Side-chain replacements in a nanobody against an Acinetobacter tail fiber protein

The surface this nanobody covers, on a tail fiber protein from an unclassified Acinetobacter, is made of loops, strands and a stretch of helix. It mixes nonpolar side chains with polar and charged ones. All structures and changes in binding described here come from computation, not experiment.

Target sequence: MNIEKLTEFAKTGDKNTDELDLERGFPSRIYPARQWFNWLFNELTKKINELIDNKVDKSAISELSEIEAGEGIKTDSKLISASVLKDAITTHAPKPANASTEIKGIVQLNNTLTSNATDQALTAAQGKFIYDRMFGVGQDYQDVKLSRILGTTYTNPTLKPRMINVSIRNTTTGISAETIKVTLNEKPHLFSSGGLDNGGAYKEVNLSLLIPPMGTYKIESTSGGIIVNWLEF

Starting nanobody sequence: QVQLQESGGGLVQPGGSLRLSCAASGDVSSIDASGWYRQSPGKQRELVATIESYGFALHVYSVKGRFTISRENAKNAWYLQMNSLKPEDTGVYYCHAFLKNGRDSWGQGTQVTVSS

Modelled complex:
Amino acid sequence: MNIEKLTEFAKTGDKNTDELDLERGFPSRIYPARQWFNWLFNELTKKINELIDNKVDKSAISELSEIEAGEGIKTDSKLISASVLKDAITTHAPKPANASTEIKGIVQLNNTLTSNATDQALTAAQGKFIYDRMFGVGQDYQDVKLSRILGTTYTNPTLKPRMINVSIRNTTTGISAETIKVTLNEKPHLFSSGGLDNGGAYKEVNLSLLIPPMGTYKIESTSGGIIVNWLEF
Amino acid sequence: QVQLQESGGGLVQPGGSLRLSCAASGDVSSIDASGWYRQSPGKQRELVATIESYGFALHVYSVKGRFTISRENAKNAWYLQMNSLKPEDTGVYYCHAFLKNGRDSWGQGTQVTVSS
């Protein structure tokens, strides 16, 4: 609702207040001077008109709709209630997409190593598990010669591949070869050396075997050789 | 040195269940892998299941789905839950520790008999 400005009272009239004490007001027991009223109403009408010029009318303030808040395209100033603001945020704010190989977005974590999902991310815990199981991590060559016997089946009981390095030597005079039989997961393989590693002094077979987790291995000499080296990684 | 003590063996009917327990003492920080072996009559010991300190486990095919190895790190203990037992599972079950120096440590063995 618009309030019309007042006519500036006594704009050109006499407004002399030299004998008027503004704190005490009109004196008692005398008639107030006409010019004191002219001044007062002039001041009041001017100040009221100044307020009218500078106020913001409640009717000129419009409320922002929930749809308008969600669109974000209005440029004029509007009031927003707490409920409209909450509803605009919950209804019209961009919803994050689910991530995929083609779309950025939010992603569910997967704490398994056996999933075929292409829209989930691996946990840091599974990343550590992969690292700790990498071949070579926490592994080193161990000399186990004194704890291994030819003809005995052994097992890799760890969850990592193991490297087995074995040397079998035969110093029997006149032998043409050191021959060994290696059985891997119950499947036999035959190895033979006809050569010499030491200028004719002996026959020797040197093997490097990779044993998978749970894999079994057995090494036999068929020609009377002995263990001279046995390293396991 | 690592010392291992088994318990939990016995006589059970086919289809029954047993739970084996192994307690480790001594230099337990030297254990790389924990497991169970069994020795059937007339055969060599064979690995049944193995578990690492992180809880990841492997079982041989013949017991997969029936046996479950588990580990309790705070007690330095591991267990073999044996379900749906068959006469072929009869044997002496050994607690096993594979050490970081490549050596083995064994328990004394516990008899498991599955008979109809």

At the start, the binder's Ala33, Thr50, His96 and Phe98 gather around target loop residues Pro157 and Thr158. Its Glu52, Tyr54 and Phe56, in the second binding loop (CDR2), face the target helix carrying Phe129, Asp132 and Arg133, while its Leu47, Leu58 and Val60 cover target Met214. Each variant is built on and compared with the reference, the best design so far.

Gly102His, in CDR3, is predicted to be advantageous. Glycine only grazes the target, whereas histidine lies against target Gln142 and Phe233 and hydrogen-bonds to Arg162 and Glu232, with a backbone bond to Arg148. Its ring can both donate and accept hydrogen bonds, which may suit this patch of mixed charge. This variant becomes the reference.

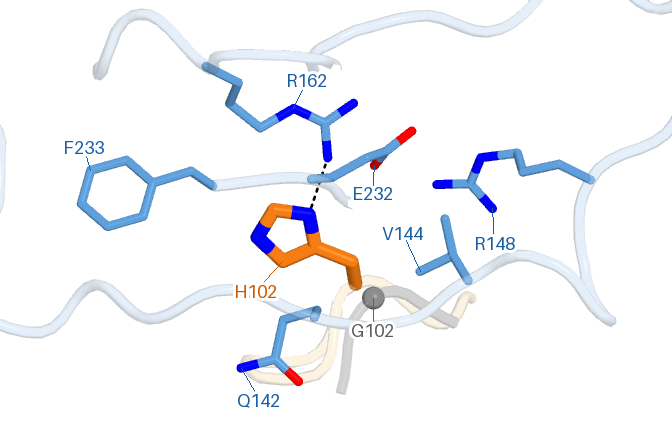
Gly102His near target Gln142, Arg162, Glu232 and Phe233, with the old residue gray, the new one orange and the target blue. In every panel, a dashed line is a polar contact in that particular model; the text goes by what most predictions agree on, which may be fewer bonds.

Asp32Glu with Glu52Asp is predicted to be advantageous. In CDR1, the longer Glu32 settles against target Thr158, which aspartate scarcely reaches. The shorter Asp52 keeps the salt bridge to target Arg133 and the contact with Leu159. Either replacement could supply the gain, and both are carried forward.

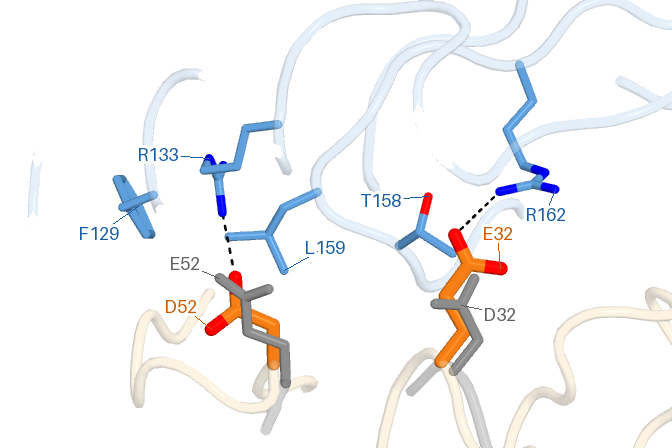
Glu52Asp and Asp32Glu with target Arg133, Thr158 and Leu159.

Arg103Leu, in CDR3, is predicted to be tolerated, leaving binding about the same. Arginine has no stable partner in the reference and leucine merely brushes target Ser147, so little seems to be at stake here. The reference stays.

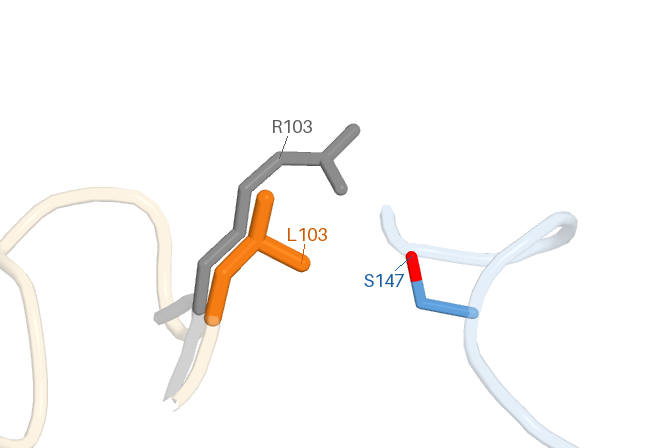
Arg103Leu beside target Ser147.

For Glu32Gly, Ala33His, Phe56Ile and His102Arg together, the predicted effect is damaging. Gly32 gives up target Thr158, and Arg102 loses histidine's hydrogen bonds while bringing a positive charge near target Arg162. His33 gains a bond to the backbone of target Leu159 and Ile56 stays on the helix, but binder Phe98 parts from Arg162. No single cause can be separated out, and the set is dropped.

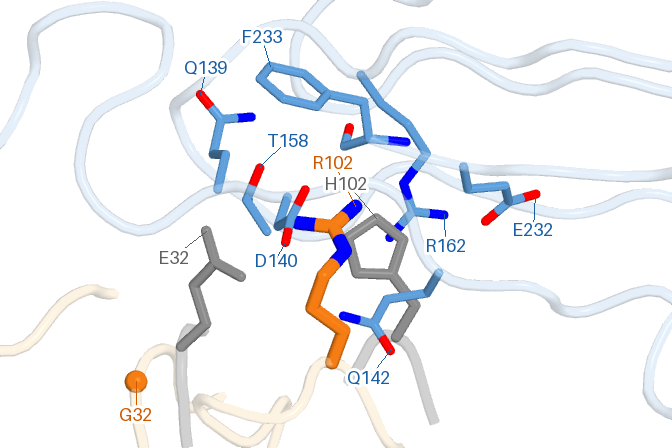
His102Arg and Glu32Gly with target Gln142, Thr158, Arg162 and Glu232.

Tyr54Asn is tolerated in the prediction, with no clear change. Tyrosine hydrogen-bonds to target Lys128 and Asp132 and leans on Phe129, while asparagine hardly reaches the helix. Those bonds may be worth little because water competes for them, or a new contact between binder Phe56 and target Arg133 may compensate. The reference keeps Tyr54.

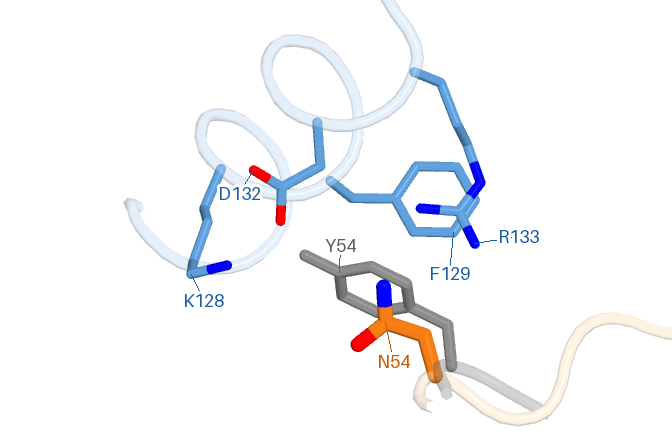
Tyr54Asn facing target Lys128, Phe129, Asp132 and Arg133.

Combining Glu32Asp, Tyr54Leu, Phe56Ile and Phe98Leu is predicted to be damaging. Leu54 and Ile56 touch the helix without hydrogen bonds. Leu98 retains target Pro157 but lacks the ring's reach to Thr158 and Arg162, and binder residues 32 and 33 also loosen from Thr158. Thinner coverage of that loop is a plausible cause. None is kept.

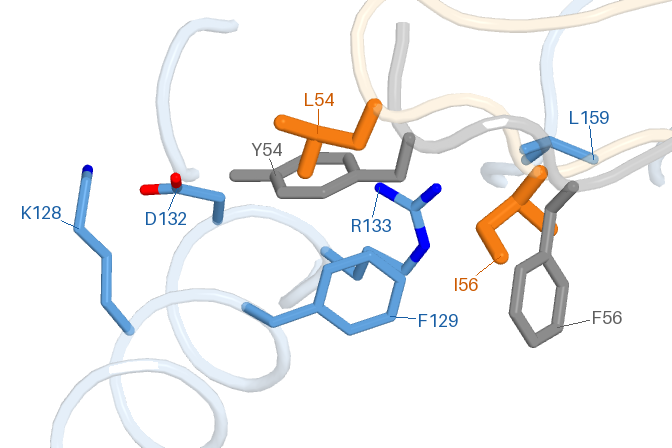
Tyr54Leu and Phe56Ile with target Phe129, Asp132, Arg133 and Leu159.

The variant with Asp52Asn, Phe56Tyr, Leu58Phe and His102Tyr is predicted to be severely damaging. Neutral Asn52 cannot form the salt bridge to target Arg133, and Tyr102 fills histidine's place without its hydrogen bonds. The binder shifts, with CDR2 sliding from the helix toward target Met214 and Thr216. Lost charge and added bulk may both contribute, and the reference stands.

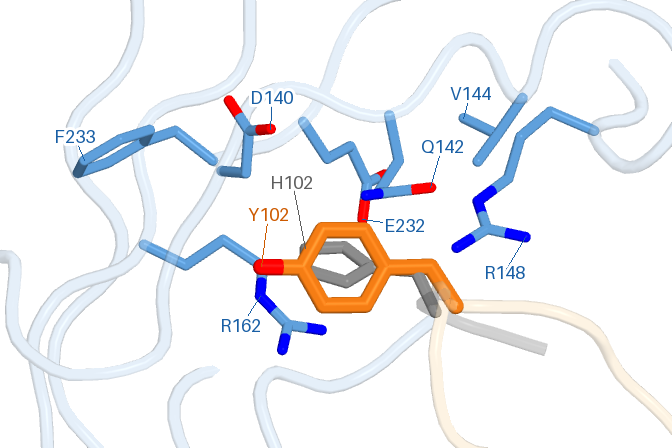
His102Tyr among target Gln142, Arg162, Glu232 and Phe233.

Together, Ala33Tyr, Asp52Lys, Phe98Gly and Asn101Asp are predicted to be highly damaging. The binder cannot be placed reliably, so its new contacts are unknown. Judging from the old ones, lysine could repel target Arg133, tyrosine could crowd Thr158, and glycine would strip a ring from Pro157. The variant is discarded.

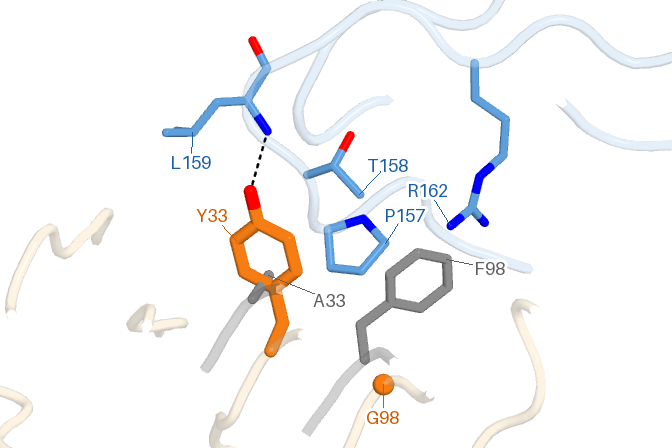
Ala33Tyr and Phe98Gly with target Pro157, Thr158, Leu159 and Arg162.

Glu32Gly, Phe56Ile, Phe98Glu and His102Arg are predicted to be tolerated as a group, roughly matching the reference, which stays. Gly32 again leaves target Thr158 and Arg102 again approaches Arg162, but Glu98 now forms a salt bridge with that target arginine while still touching Pro157. The earlier, damaging set with Arg102 has Ala33His instead of Phe98Glu. Either the new acid offsets the repulsion, or keeping residue 33 small helps, or both.

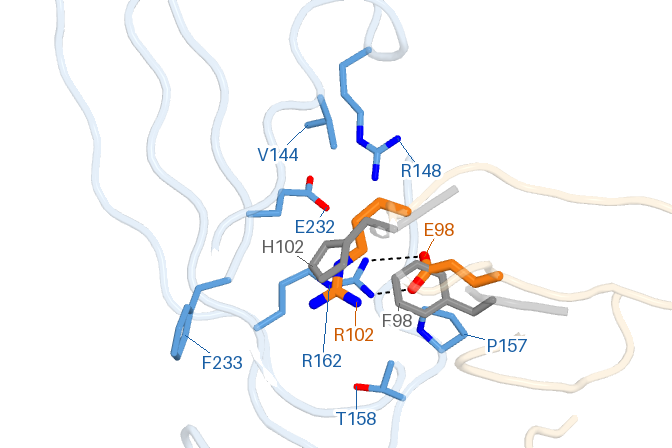
His102Arg and Phe98Glu with target Pro157, Thr158, Arg162 and Glu232.

Pairing Asp52Ile with Phe56Leu is predicted to be damaging. Leu56 preserves the contacts with target Phe129 and Leu159, and Ile52 still meets Leu159, but the salt bridge to Arg133 is gone. That loss is the likeliest explanation, though it is not isolated. Neither replacement is kept.

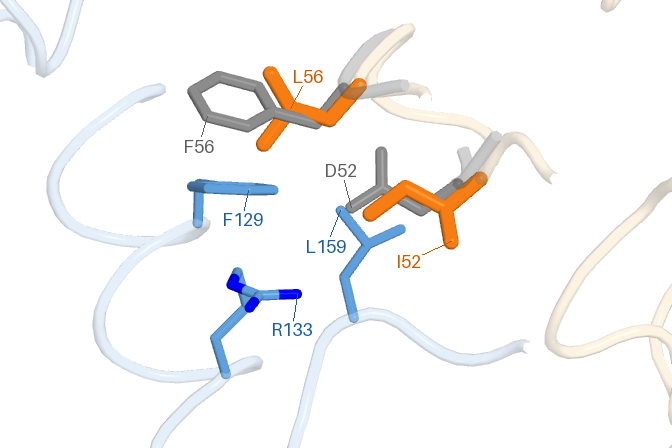
Phe56Leu and Asp52Ile with target Phe129, Arg133 and Leu159.

With Thr50Trp and Asp52Ile, the predicted result is severely damaging. Besides the salt bridge, the binder loses the hydrogen bond from Thr50 to the backbone of target Pro157. Tryptophan spreads across target Thr155, Pro157 and Met214, and the binder moves, drawing CDR1 off Thr158. The ring is probably too large for the original fit. The reference is unchanged.

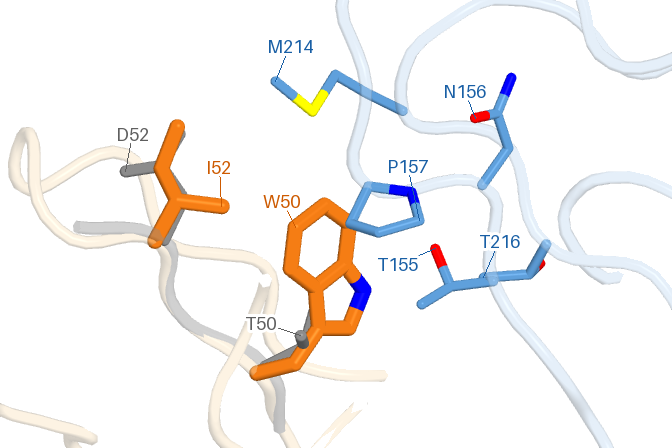
Thr50Trp and Asp52Ile near target Thr155, Pro157 and Met214, with the old binder laid onto the new pose.

His102Gly is predicted to be tolerated, with little net change. Glycine gives up the hydrogen bonds to target Arg162 and Glu232 and only skims the surface. The contacts do not explain why adding histidine helps earlier while removing it costs so little now, so its contribution is uncertain. His102 remains in the reference.

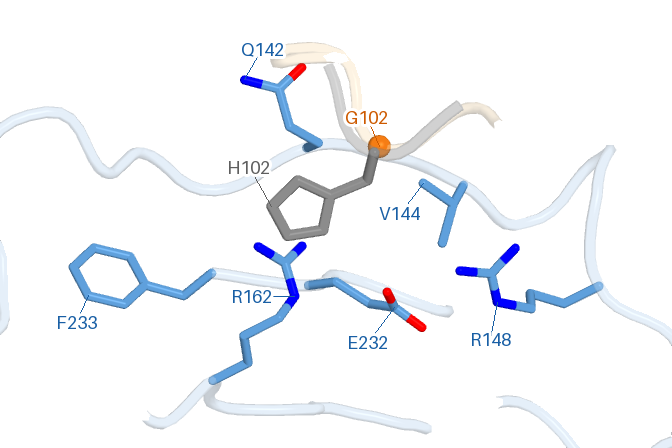
His102Gly with target Gln142, Arg162, Glu232 and Phe233.

Leu58Phe, in CDR2, is predicted to be damaging. Leucine touches both target Leu159 and Met214, whereas phenylalanine keeps only Met214. Binder Leu47 also loses Met214, and binder Ala33 loses Thr158, suggesting that the rigid ring disturbs the surrounding fit. Leu58 is retained.

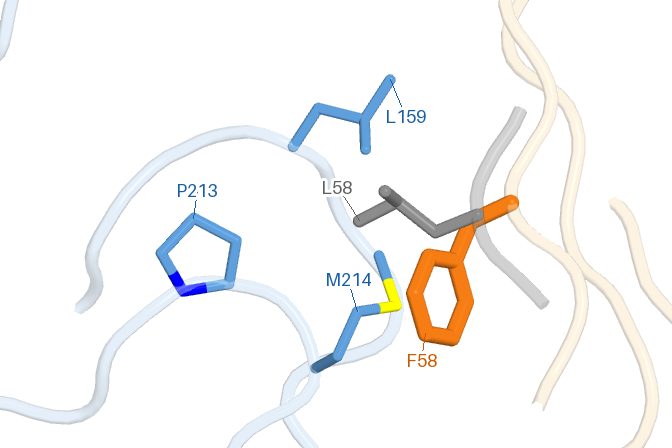
Leu58Phe beside target Leu159, Pro213 and Met214.

The combination of Thr50Leu, Phe56Tyr, His59Gln and Asn101Glu is predicted to be strongly damaging. No dependable arrangement of the complex emerges. Binder residues 59 and 101 make only glancing contact in the reference, so suspicion falls on the loss of Thr50's hydroxyl or on the new hydroxyl near nonpolar target Phe129 and Leu159. The set is dropped.

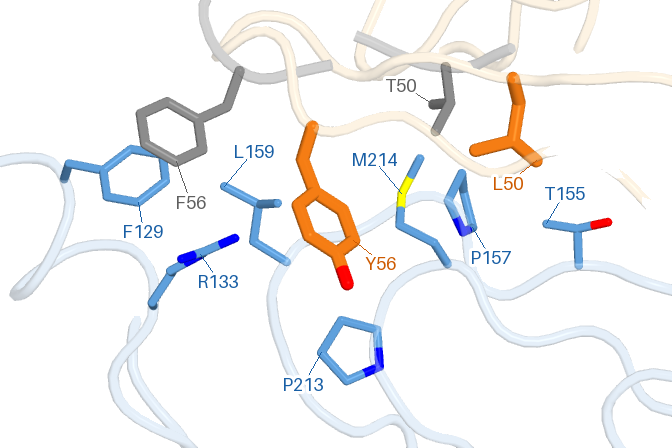
Phe56Tyr and Thr50Leu with target Phe129, Pro157, Leu159 and Met214.

Phe56Ile, His96Val, Phe98Tyr and Asn101Leu are jointly predicted to be very damaging. Here too, the binder's position is too uncertain to read contacts from. Ile56 also occurs in a tolerated variant, so altering His96 and Phe98, the CDR3 rings resting on target Pro157, seems the likelier cause. The reference holds.

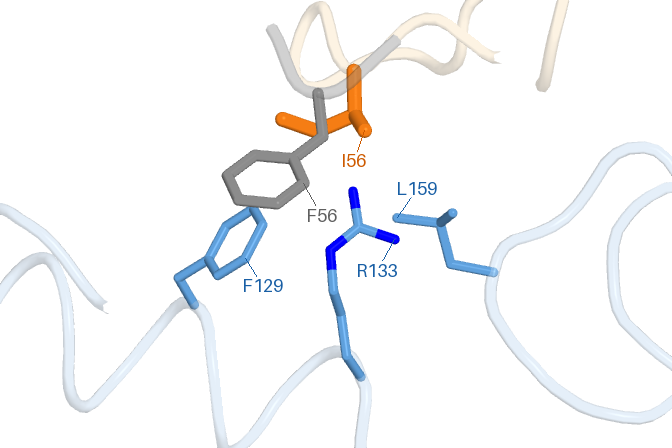
Phe56Ile with target Phe129, Arg133 and Leu159.

Ser29Asp, Phe56Val, His59Phe and Arg103Leu together are predicted to be advantageous. Compact Val56 keeps target Phe129 and Leu159 and adds contact with Arg133. Asp29 has no lasting contact, Phe59 brushes target Met214 as histidine does, and Leu103 is neutral when tried alone. Valine is thus the most visible change at the interface, but the gain belongs to the group, which becomes the reference.

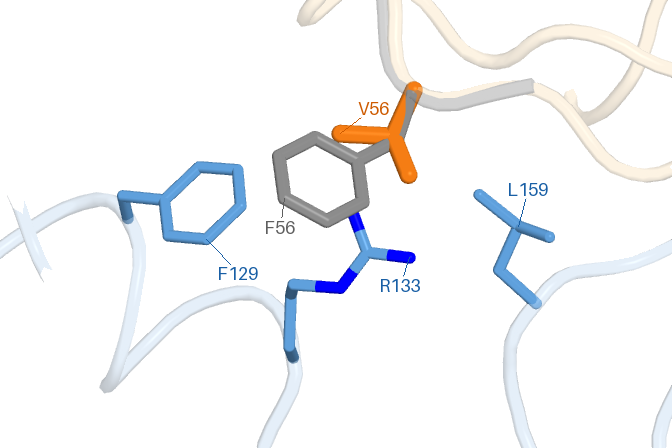
Phe56Val with target Phe129, Arg133 and Leu159.

This variant is the best overall, carrying Ser29Asp, Asp32Glu, Glu52Asp, Phe56Val, His59Phe, Gly102His and Arg103Leu. It is predicted to bind far better than the starting nanobody, with moderate confidence in the modelled interface.

Final nanobody sequence: QVQLQESGGGLVQPGGSLRLSCAASGDVDSIEASGWYRQSPGKQRELVATIDSYGVALFVYSVKGRFTISRENAKNAWYLQMNSLKPEDTGVYYCHAFLKNHLDSWGQGTQVTVSS

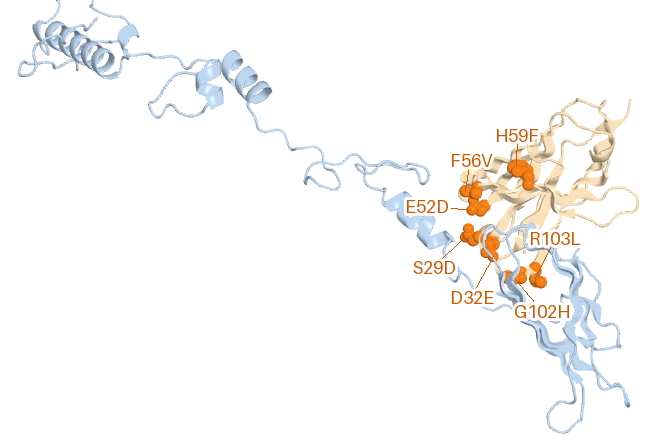
The whole final complex, with the target pale blue, the binder pale orange and side chains that differ from the start as orange spheres.

The predictions favor a binder that fits closely around target Pro157 to Leu159 and pairs an acid with Arg133. On the binder, that means aspartate or glutamate at 52, a small hydrogen-bonding threonine at 50, and leucine rather than phenylalanine at 58, supported by Ala33, Leu47, His96 and Phe98. Glutamate at 32, a compact nonpolar residue at 56 and histidine at 102 accompany the gains, although positions 32, 54, 102 and 103 show latitude, as does 98 for glutamate in one combination. The predictions disfavor removing or reversing the charge at 52, adding bulk at 33, 50 or 58, and placing tyrosine at 56. Of these warnings, only the one at 58 rests on a replacement tested alone.